Fitting a nanobody to a DUF3768 domain

A surface that mixes nonpolar side chains with charged ones poses two problems at once. The nonpolar parts must be covered closely enough to exclude water, while any polar group buried along the way needs a new hydrogen-bonding partner. Such was the site on this DUF3768 domain-containing protein from Hyphomicrobiales, formed from strands, loops and parts of helices. All the structures and outcomes below came from computer prediction and were not measured in a laboratory.

The target sequence was: MKHENTKVIKLNDAFRTSMVGGSYVLTSGIAALSPADLGAVMHKVRTFDAFTEDDDTEGEHECGSFEHNGVQIVWKIDYYDRQIEWHADPEDPETSRVLTIMLASEY

The starting binder, a 114-residue nanobody, was: QVQLVESGGGLVQAGGSLRLSCAASGSISFIIRMGWYRQAPGKQRELVAAILVDGRLVYADSVKGRFTLSRDNAKNTVYLQMNSLKPEDTAVYYCNVLALGNYWGQGTQVTVSS

In silico complex, binder last:
Amino acid sequence: MKHENTKVIKLNDAFRTSMVGGSYVLTSGIAALSPADLGAVMHKVRTFDAFTEDDDTEGEHECGSFEHNGVQIVWKIDYYDRQIEWHADPEDPETSRVLTIMLASEY
Amino acid sequence: QVQLVESGGGLVQAGGSLRLSCAASGSISFIIRMGWYRQAPGKQRELVAAILVDGRLVYADSVKGRFTLSRDNAKNTVYLQMNSLKPEDTAVYYCNVLALGNYWGQGTQVTVSS
């Protein structure tokens, strides 16, 4: 079985691991964490490699989840046009990626 | 459930000013885009001004230099200062918030008389 949509996977992984080339959104539950917990959560998002079909149903590395201090954390990449008005093609170089990090209870 | 509370519309003479406000409340934990659209009778709803998650401000060409969008950082509230109003600005103005969902206010009428 070949890697499906390899270009999208590379774009998503590069964006998530580098934290460059898009926008990052912390929900209120994540923003309320202590600086140490926030740093640890961000590190786990950047280093995440535990993709499952339940979380990453399209196989494009656009969503994942993990536990931190007994709390389930979800992260998700969404694709928008440059003005964040319409959904956009993840392979379009003009696409604005938005990575949202949230508590599972906020999803 | 997100609720949007709009205010500030009304009737004004050409050349005048109005200030619209929109406060977002309810189960909002984050906002990706927040701002204003407008719709005149028989026309499509169009973007007027928005603030994006990365801090960029977007304005329709027809309102640049006349309208100013601003945000209360302590609240999920945006303001649209509309100066030098023209009859062609007459429309229903809708507050819009993009978060997990895409939410709309009920609209507030702005009427600019000549």

Residues were numbered sequentially along each chain, without an antibody numbering scheme. Mutations always belonged to the binder, whose three recognition loops are called CDR1, CDR2 and CDR3. Each candidate was made from the current lead, initially the starting binder, and compared with it.

The first candidate combined F30I and R33F in CDR1. Phe30 had rested against the target's Val25, Thr27 and Thr100, while Arg33 had contacted target Ile84 and hydrogen-bonded to its backbone. Together the mutations shifted predicted binding unfavorably. No reliable binding arrangement emerged. Shrinking one side chain and removing a hydrogen-bond donor from the other could each have contributed.

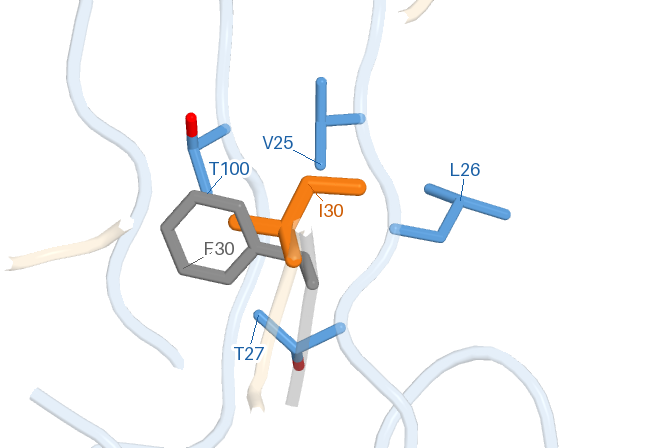
F30I overlaid on the earlier pose near target Val25, Thr27 and Thr100, with the old side chain gray, the new one orange and target residues blue. Each close-up shows one of several predicted models, with close polar atoms joined by dashes; the description keeps to bonds found in a majority of the models.

V53D changed a CDR2 valine that grazed the target's Ser23, Val25 and Ile84. With it in place, the binder was predicted to underperform the current lead. Its position on the target became uncertain, perhaps because a carboxylate is costly to strip of water beside nonpolar groups.

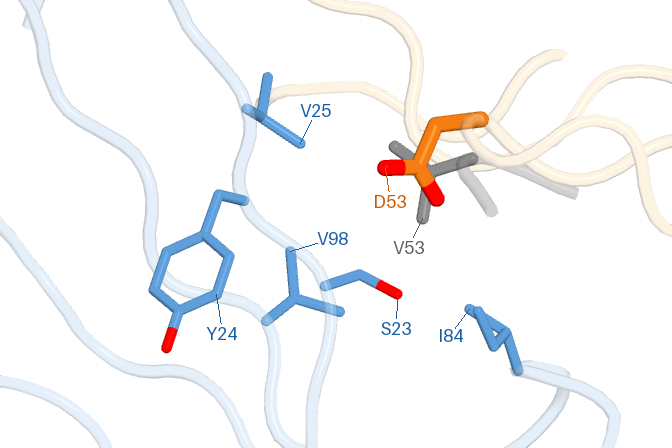
V53D overlaid on the earlier pose near target Ser23, Val25 and Ile84.

Next came D54S in CDR2 with L100G in CDR3. Asp54 had brushed target Ser23, and Leu100 had just reached target Glu106 and Tyr107. This binder was expected to bind less tightly, and it could not be placed with confidence. Such light contacts explained little, although glycine might have loosened CDR3.

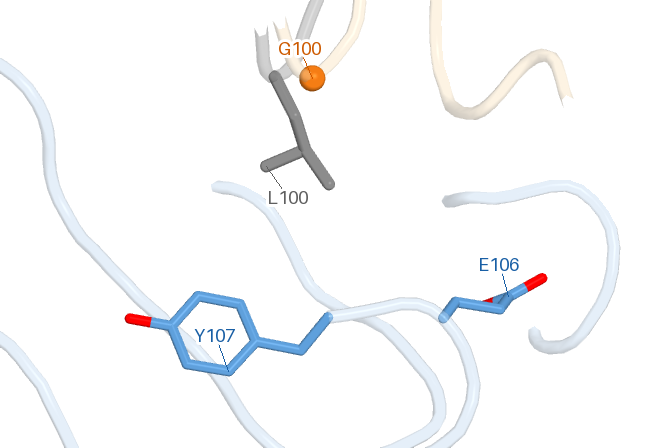
L100G overlaid on the earlier pose near target Glu106 and Tyr107.

S29N was paired with R56S. In CDR1, Ser29 had lain against target Thr27 and Ser28, sharing a backbone-to-backbone hydrogen bond with the latter. In CDR2, Arg56 had hydrogen-bonded to the backbone of target Arg82, despite their like charges. Predicted binding was reduced, and no dependable pose remained. Any relief of repulsion may have been outweighed by losing the arginine's bond or crowding position 29.

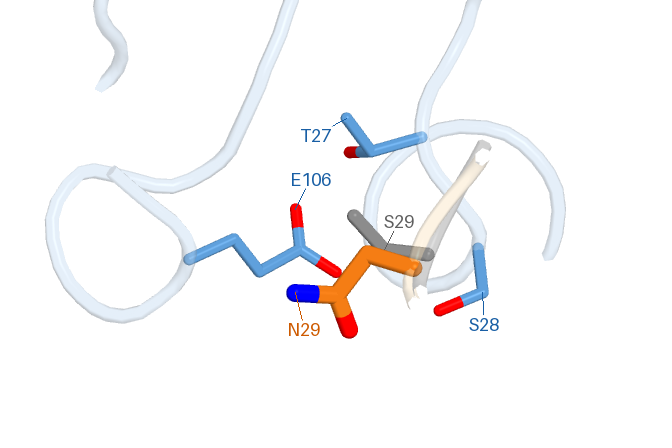
S29N beside target Thr27, Ser28 and Glu106.

Another candidate carried V58I and N102P. Val58 in CDR2 had leaned on target Gln83, whereas Asn102 in CDR3 had no lasting partner. Predicted affinity fell, and the complex was poorly defined. Either extra bulk or proline's restriction of the backbone could have been responsible.

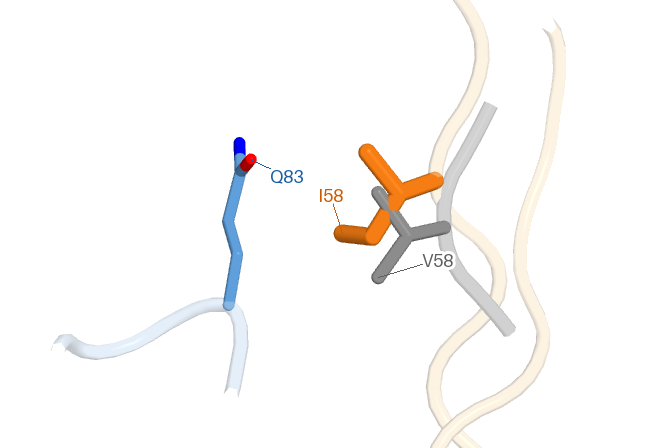
V58I beside target Gln83.

V53I added one carbon to the binder valine that skimmed target Ser23, Val25 and Ile84. The computed result was poorer binding. Even this conservative change left no trustworthy pose, so charge could not have been the whole story at this position.

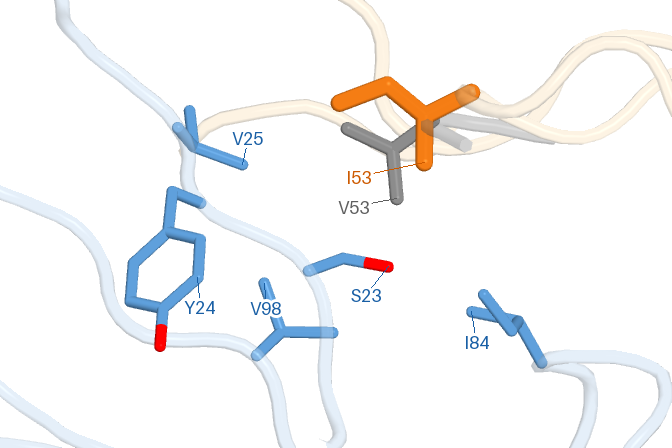
V53I near target Ser23, Val25 and Ile84.

V53L put a differently branched side chain in place of the same lightly touching valine. It moved predicted binding in an unfavorable direction, again without a settled pose. Since aspartate, isoleucine and leucine had all fallen short, valine's compact shape may have mattered, perhaps in supporting CDR2. The starting binder remained the current lead.

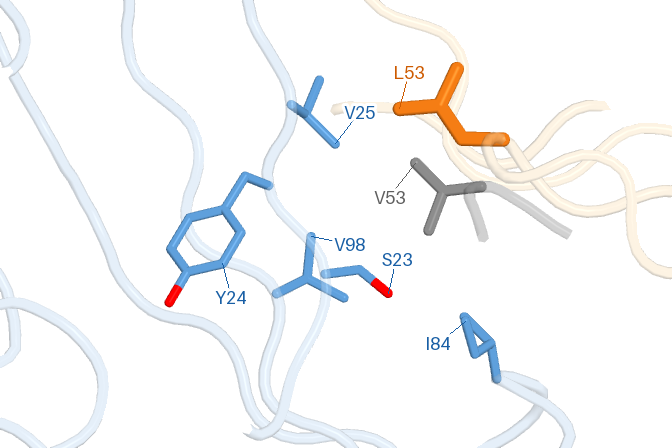
V53L overlaid on the earlier pose near target Ser23, Val25 and Ile84.

L52T and L100F were then introduced together. Leu52 in CDR2 had contacted target Gln83 and Ile84, while Leu100 had been at the fringe of target Glu106 and Tyr107. The binder was predicted to outperform the current lead, and both mutations were carried forward. Thr52 kept only the Ile84 contact, but Phe100 nestled against target Met102, Glu106 and Tyr107. Binder Ser29 also gained contact with target Glu106, and binder Arg33 with target Glu85. A broad ring plausibly covered the methionine and tyrosine better than leucine had, though neither mutation was tested alone.

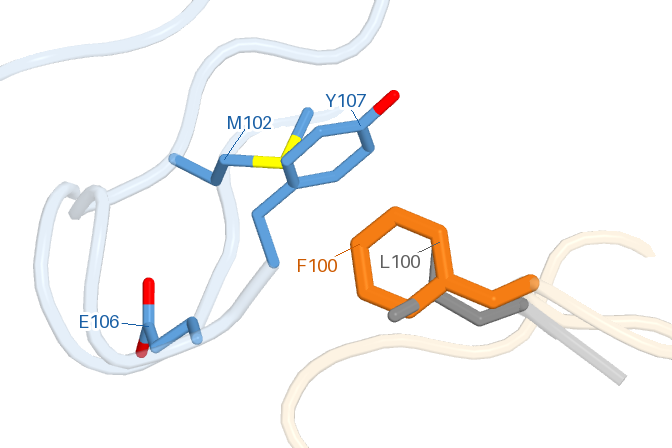
L100F beside target Met102, Glu106 and Tyr107.

I32F altered a CDR1 isoleucine that, in the current lead, sat against target Tyr80. The binder was expected to bind much less tightly. No convincing complex formed, suggesting that a rigid phenyl ring fitted poorly in the space isoleucine had occupied.

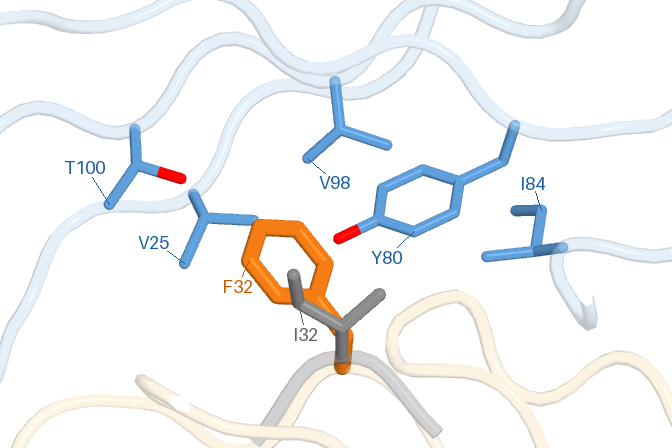
I32F overlaid on the earlier pose near target Val25, Tyr80, Ile84 and Val98.

I28V shortened a CDR1 residue with no persistent target contact. Modelled binding was reduced, and the pose became uncertain. Contacts offered no explanation, although Ile28 might have supported the loop from within.

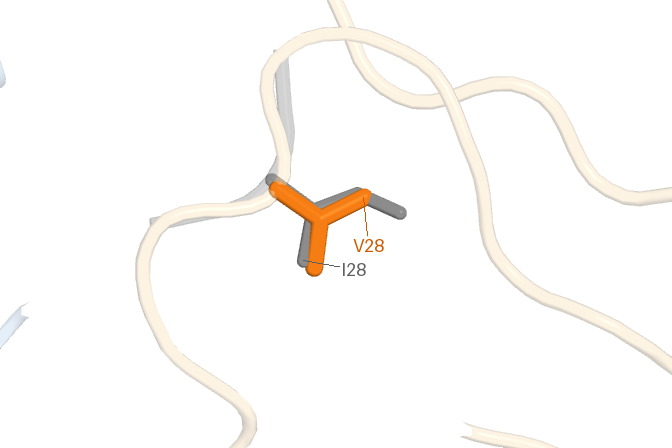
I28V, with no target residue near enough to draw.

L98T replaced the CDR3 leucine that pressed against target Tyr80. Predicted affinity dropped sharply, with no reliable placement of the binder. Threonine, shorter and more polar, probably could not cover the aromatic ring as leucine had.

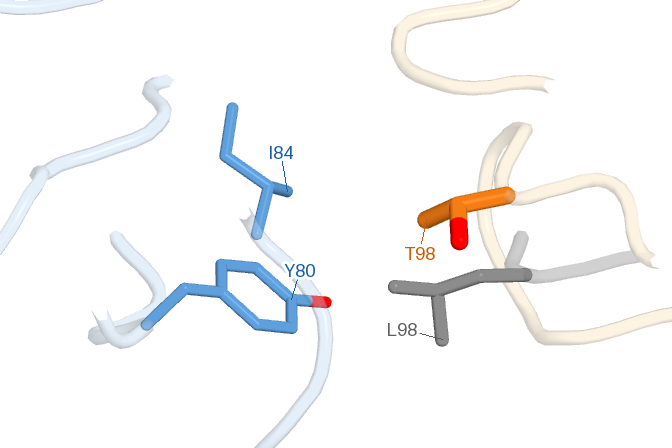
L98T beside target Tyr80 and Ile84.

D54N was combined with F100L, a return to the original leucine. Asp54 had grazed target Ser23 and Ile84, and Phe100 had covered target Met102, Glu106 and Tyr107. The prediction was far poorer binding, without a well-defined pose. This agreed with a useful role for the ring, but the loss of charge at position 54 could also have contributed.

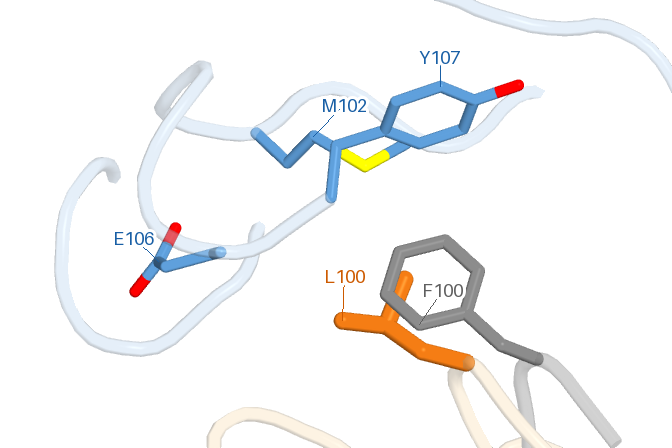
F100L beside target Met102, Glu106 and Tyr107.

L98G removed altogether the binder side chain that met target Tyr80. It shifted predicted binding strongly for the worse, and no credible pose was found. Taken with the threonine result, this suggested that position 98 needed a nonpolar group of sufficient reach.

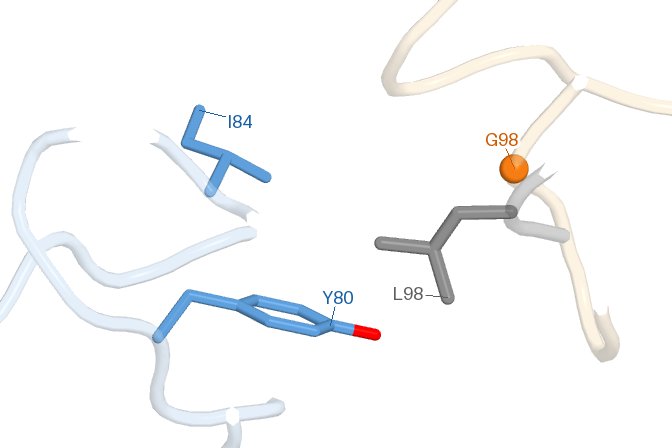
L98G beside target Tyr80 and Ile84.

A99S and G101T added hydroxyl groups at two CDR3 positions, neither of which had touched the target consistently. The resulting binder was predicted to surpass the current lead and took its place. The new side chains made no steady contacts either, but binder Ile32 gained one with target Val98. The benefit was presumably indirect, perhaps from a less flexible CDR3, and could not be assigned to either mutation.

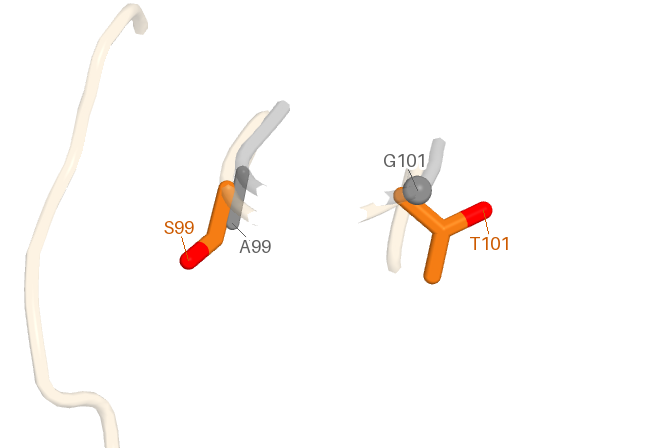
A99S and G101T, with no target residue near enough to draw.

F30I was now tested alone, replacing the ring that lay on target Val25, Thr27 and Thr100. The binder was expected to hold the target less tightly. Ile30 reached the same three residues, but binder Ile32 lost its contact with target Val98. The smaller side chain probably covered the patch less fully, a reminder that having the same neighbors need not mean an equal fit.

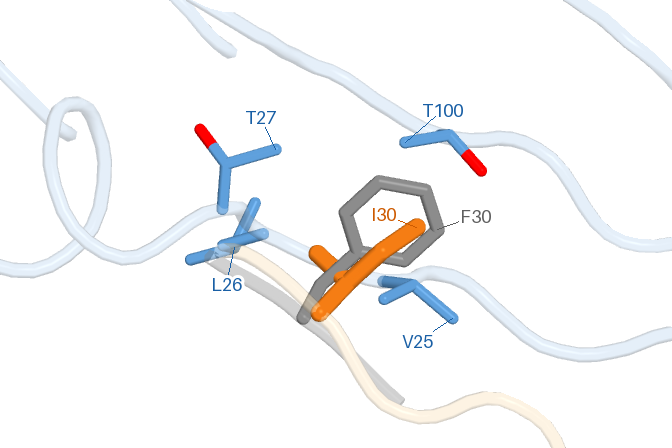
F30I beside target Val25, Thr27 and Thr100.

N102P was also tested alone, at the CDR3 asparagine that still lacked a regular partner. Predicted binding was greatly reduced. Pro102 made no stable contact, the binder shifted, and two contacts disappeared: binder Ile32 with target Val98, and binder Phe100 with target Glu106. Proline, which restricts the backbone and lacks an amide hydrogen, may have distorted the loop.

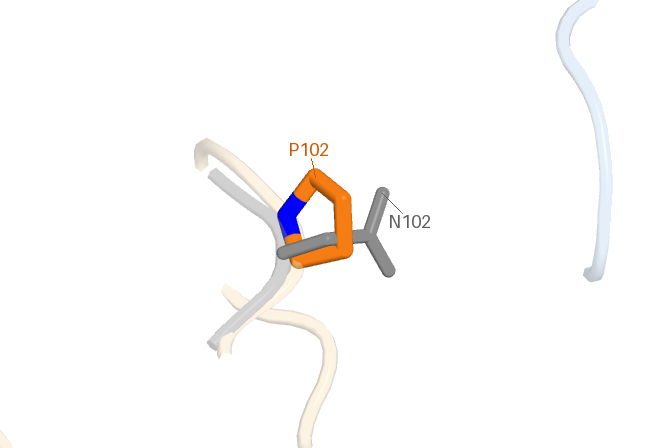
N102P, with no target residue near enough to draw.

S29E came together with D54G. Ser29 had touched target Thr27 and bonded to the backbone of target Ser28, while Asp54 had skimmed target Ser23 and Ile84. Computed affinity fell. The binder adopted a different pose, in which Glu29 had no lasting contact and Gly54 merely brushed target Tyr24. Glutamate may have been too long, or repelled by nearby target Glu106, although glycine could also have unsettled CDR2.

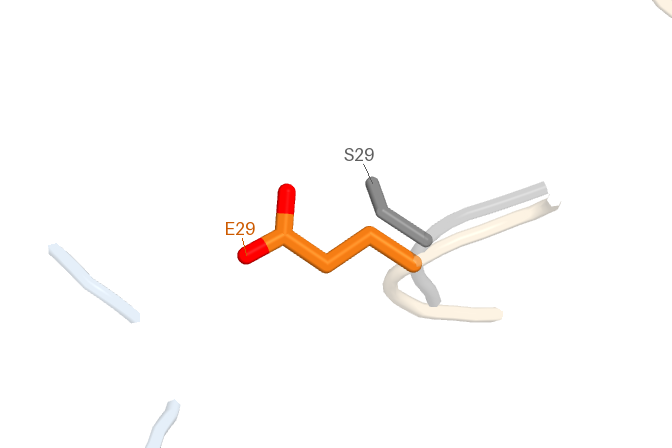
S29E, with the old binder overlaid on the new pose and no target residue near enough to draw.

N102H placed an imidazole ring where the binder's asparagine had made no steady contact. The prediction was greatly improved binding, and this candidate became the current lead. His102 hydrogen-bonded to the backbone of target Glu85 and lay against target Trp86. Binder Arg33 gave up its contact and backbone bond with target Ile84 and formed a salt bridge with target Glu85. Histidine probably suited the spot because one side chain offered both a polar nitrogen and a flat face for the tryptophan, which neither asparagine nor proline could do.

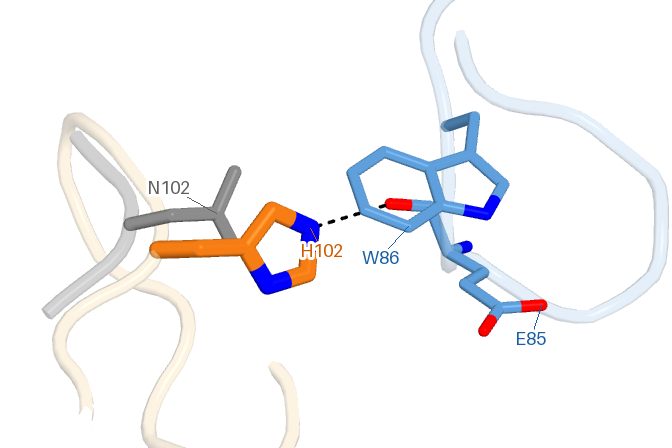
N102H beside target Glu85 and Trp86.

I32Y was paired with T52G. Ile32 had contacted target Tyr80 and Ile84, and Thr52 had also rested on Ile84. The pair shifted predicted binding unfavorably. Yet Tyr32 lay against target Val25, Tyr80 and Val98 and hydrogen-bonded to target Lys76, Asp78 and Thr100. Gly52 had no steady contact, binder Asp54 and Leu98 now met target Ile84, and binder Phe100 lost target Met102. The new bonds may not have repaid the cost of burying polar groups and accommodating a ring, which had also fared badly as Phe32. Alternatively, the glycine may have caused the decline.

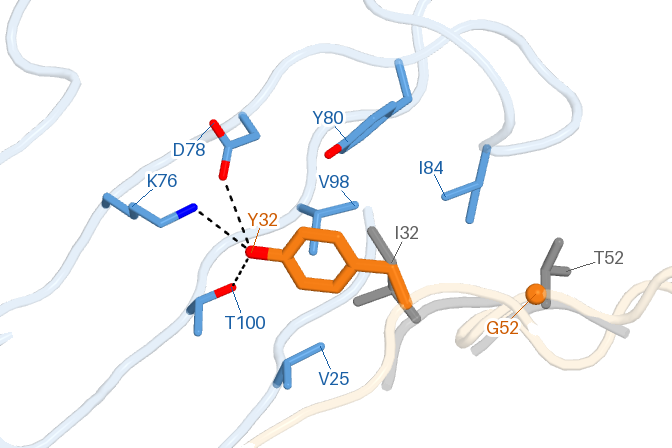
I32Y among target Val25, Lys76, Asp78, Tyr80, Ile84, Val98 and Thr100.

The best design overall therefore carried L52T, A99S, L100F, G101T and N102H. It was predicted to bind far better than the starting nanobody, with a confidently modelled interface.

Its sequence was: QVQLVESGGGLVQAGGSLRLSCAASGSISFIIRMGWYRQAPGKQRELVAAITVDGRLVYADSVKGRFTLSRDNAKNTVYLQMNSLKPEDTAVYYCNVLSFTHYWGQGTQVTVSS

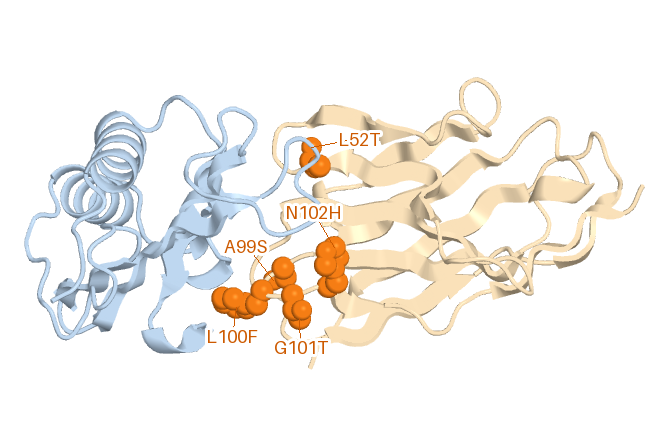
The whole final complex, with the target pale blue, the binder pale orange and side chains that differ from the start as orange spheres.

For the nonpolar parts of this target, the predictions favored closely matched shapes. These were an aromatic ring at binder position 30 over target Val25, Thr27 and Thr100, and the aliphatic Ile32 and Leu98 against target Tyr80. Phe100 on target Met102 and Tyr107 was favored as well, though only tested alongside other changes, as were Thr52 against target Ile84 and the noncontacting Ser99 and Thr101.

For the target loop from Arg82 to Trp86, the predictions favored polar partners. The clearest case was binder His102, joining a backbone hydrogen bond at Glu85 with ring contact on Trp86. Binder Arg33 supplied a salt bridge to target Glu85 and a bond to the backbone of target Gln83. Framework Tyr37 also bonded to target Glu85, binder Arg56 bonded to the backbone of target Arg82, and binder Val58 rested on target Gln83. Elsewhere, the small binder Ser29 maintained backbone pairing with target Ser28.

The predictions argued against shrinking binder Phe30 or Leu98, putting a large ring at position 32, or placing proline at 102. They also favored leaving binder Ile28 and Val53 alone, even though neither made much contact with the target.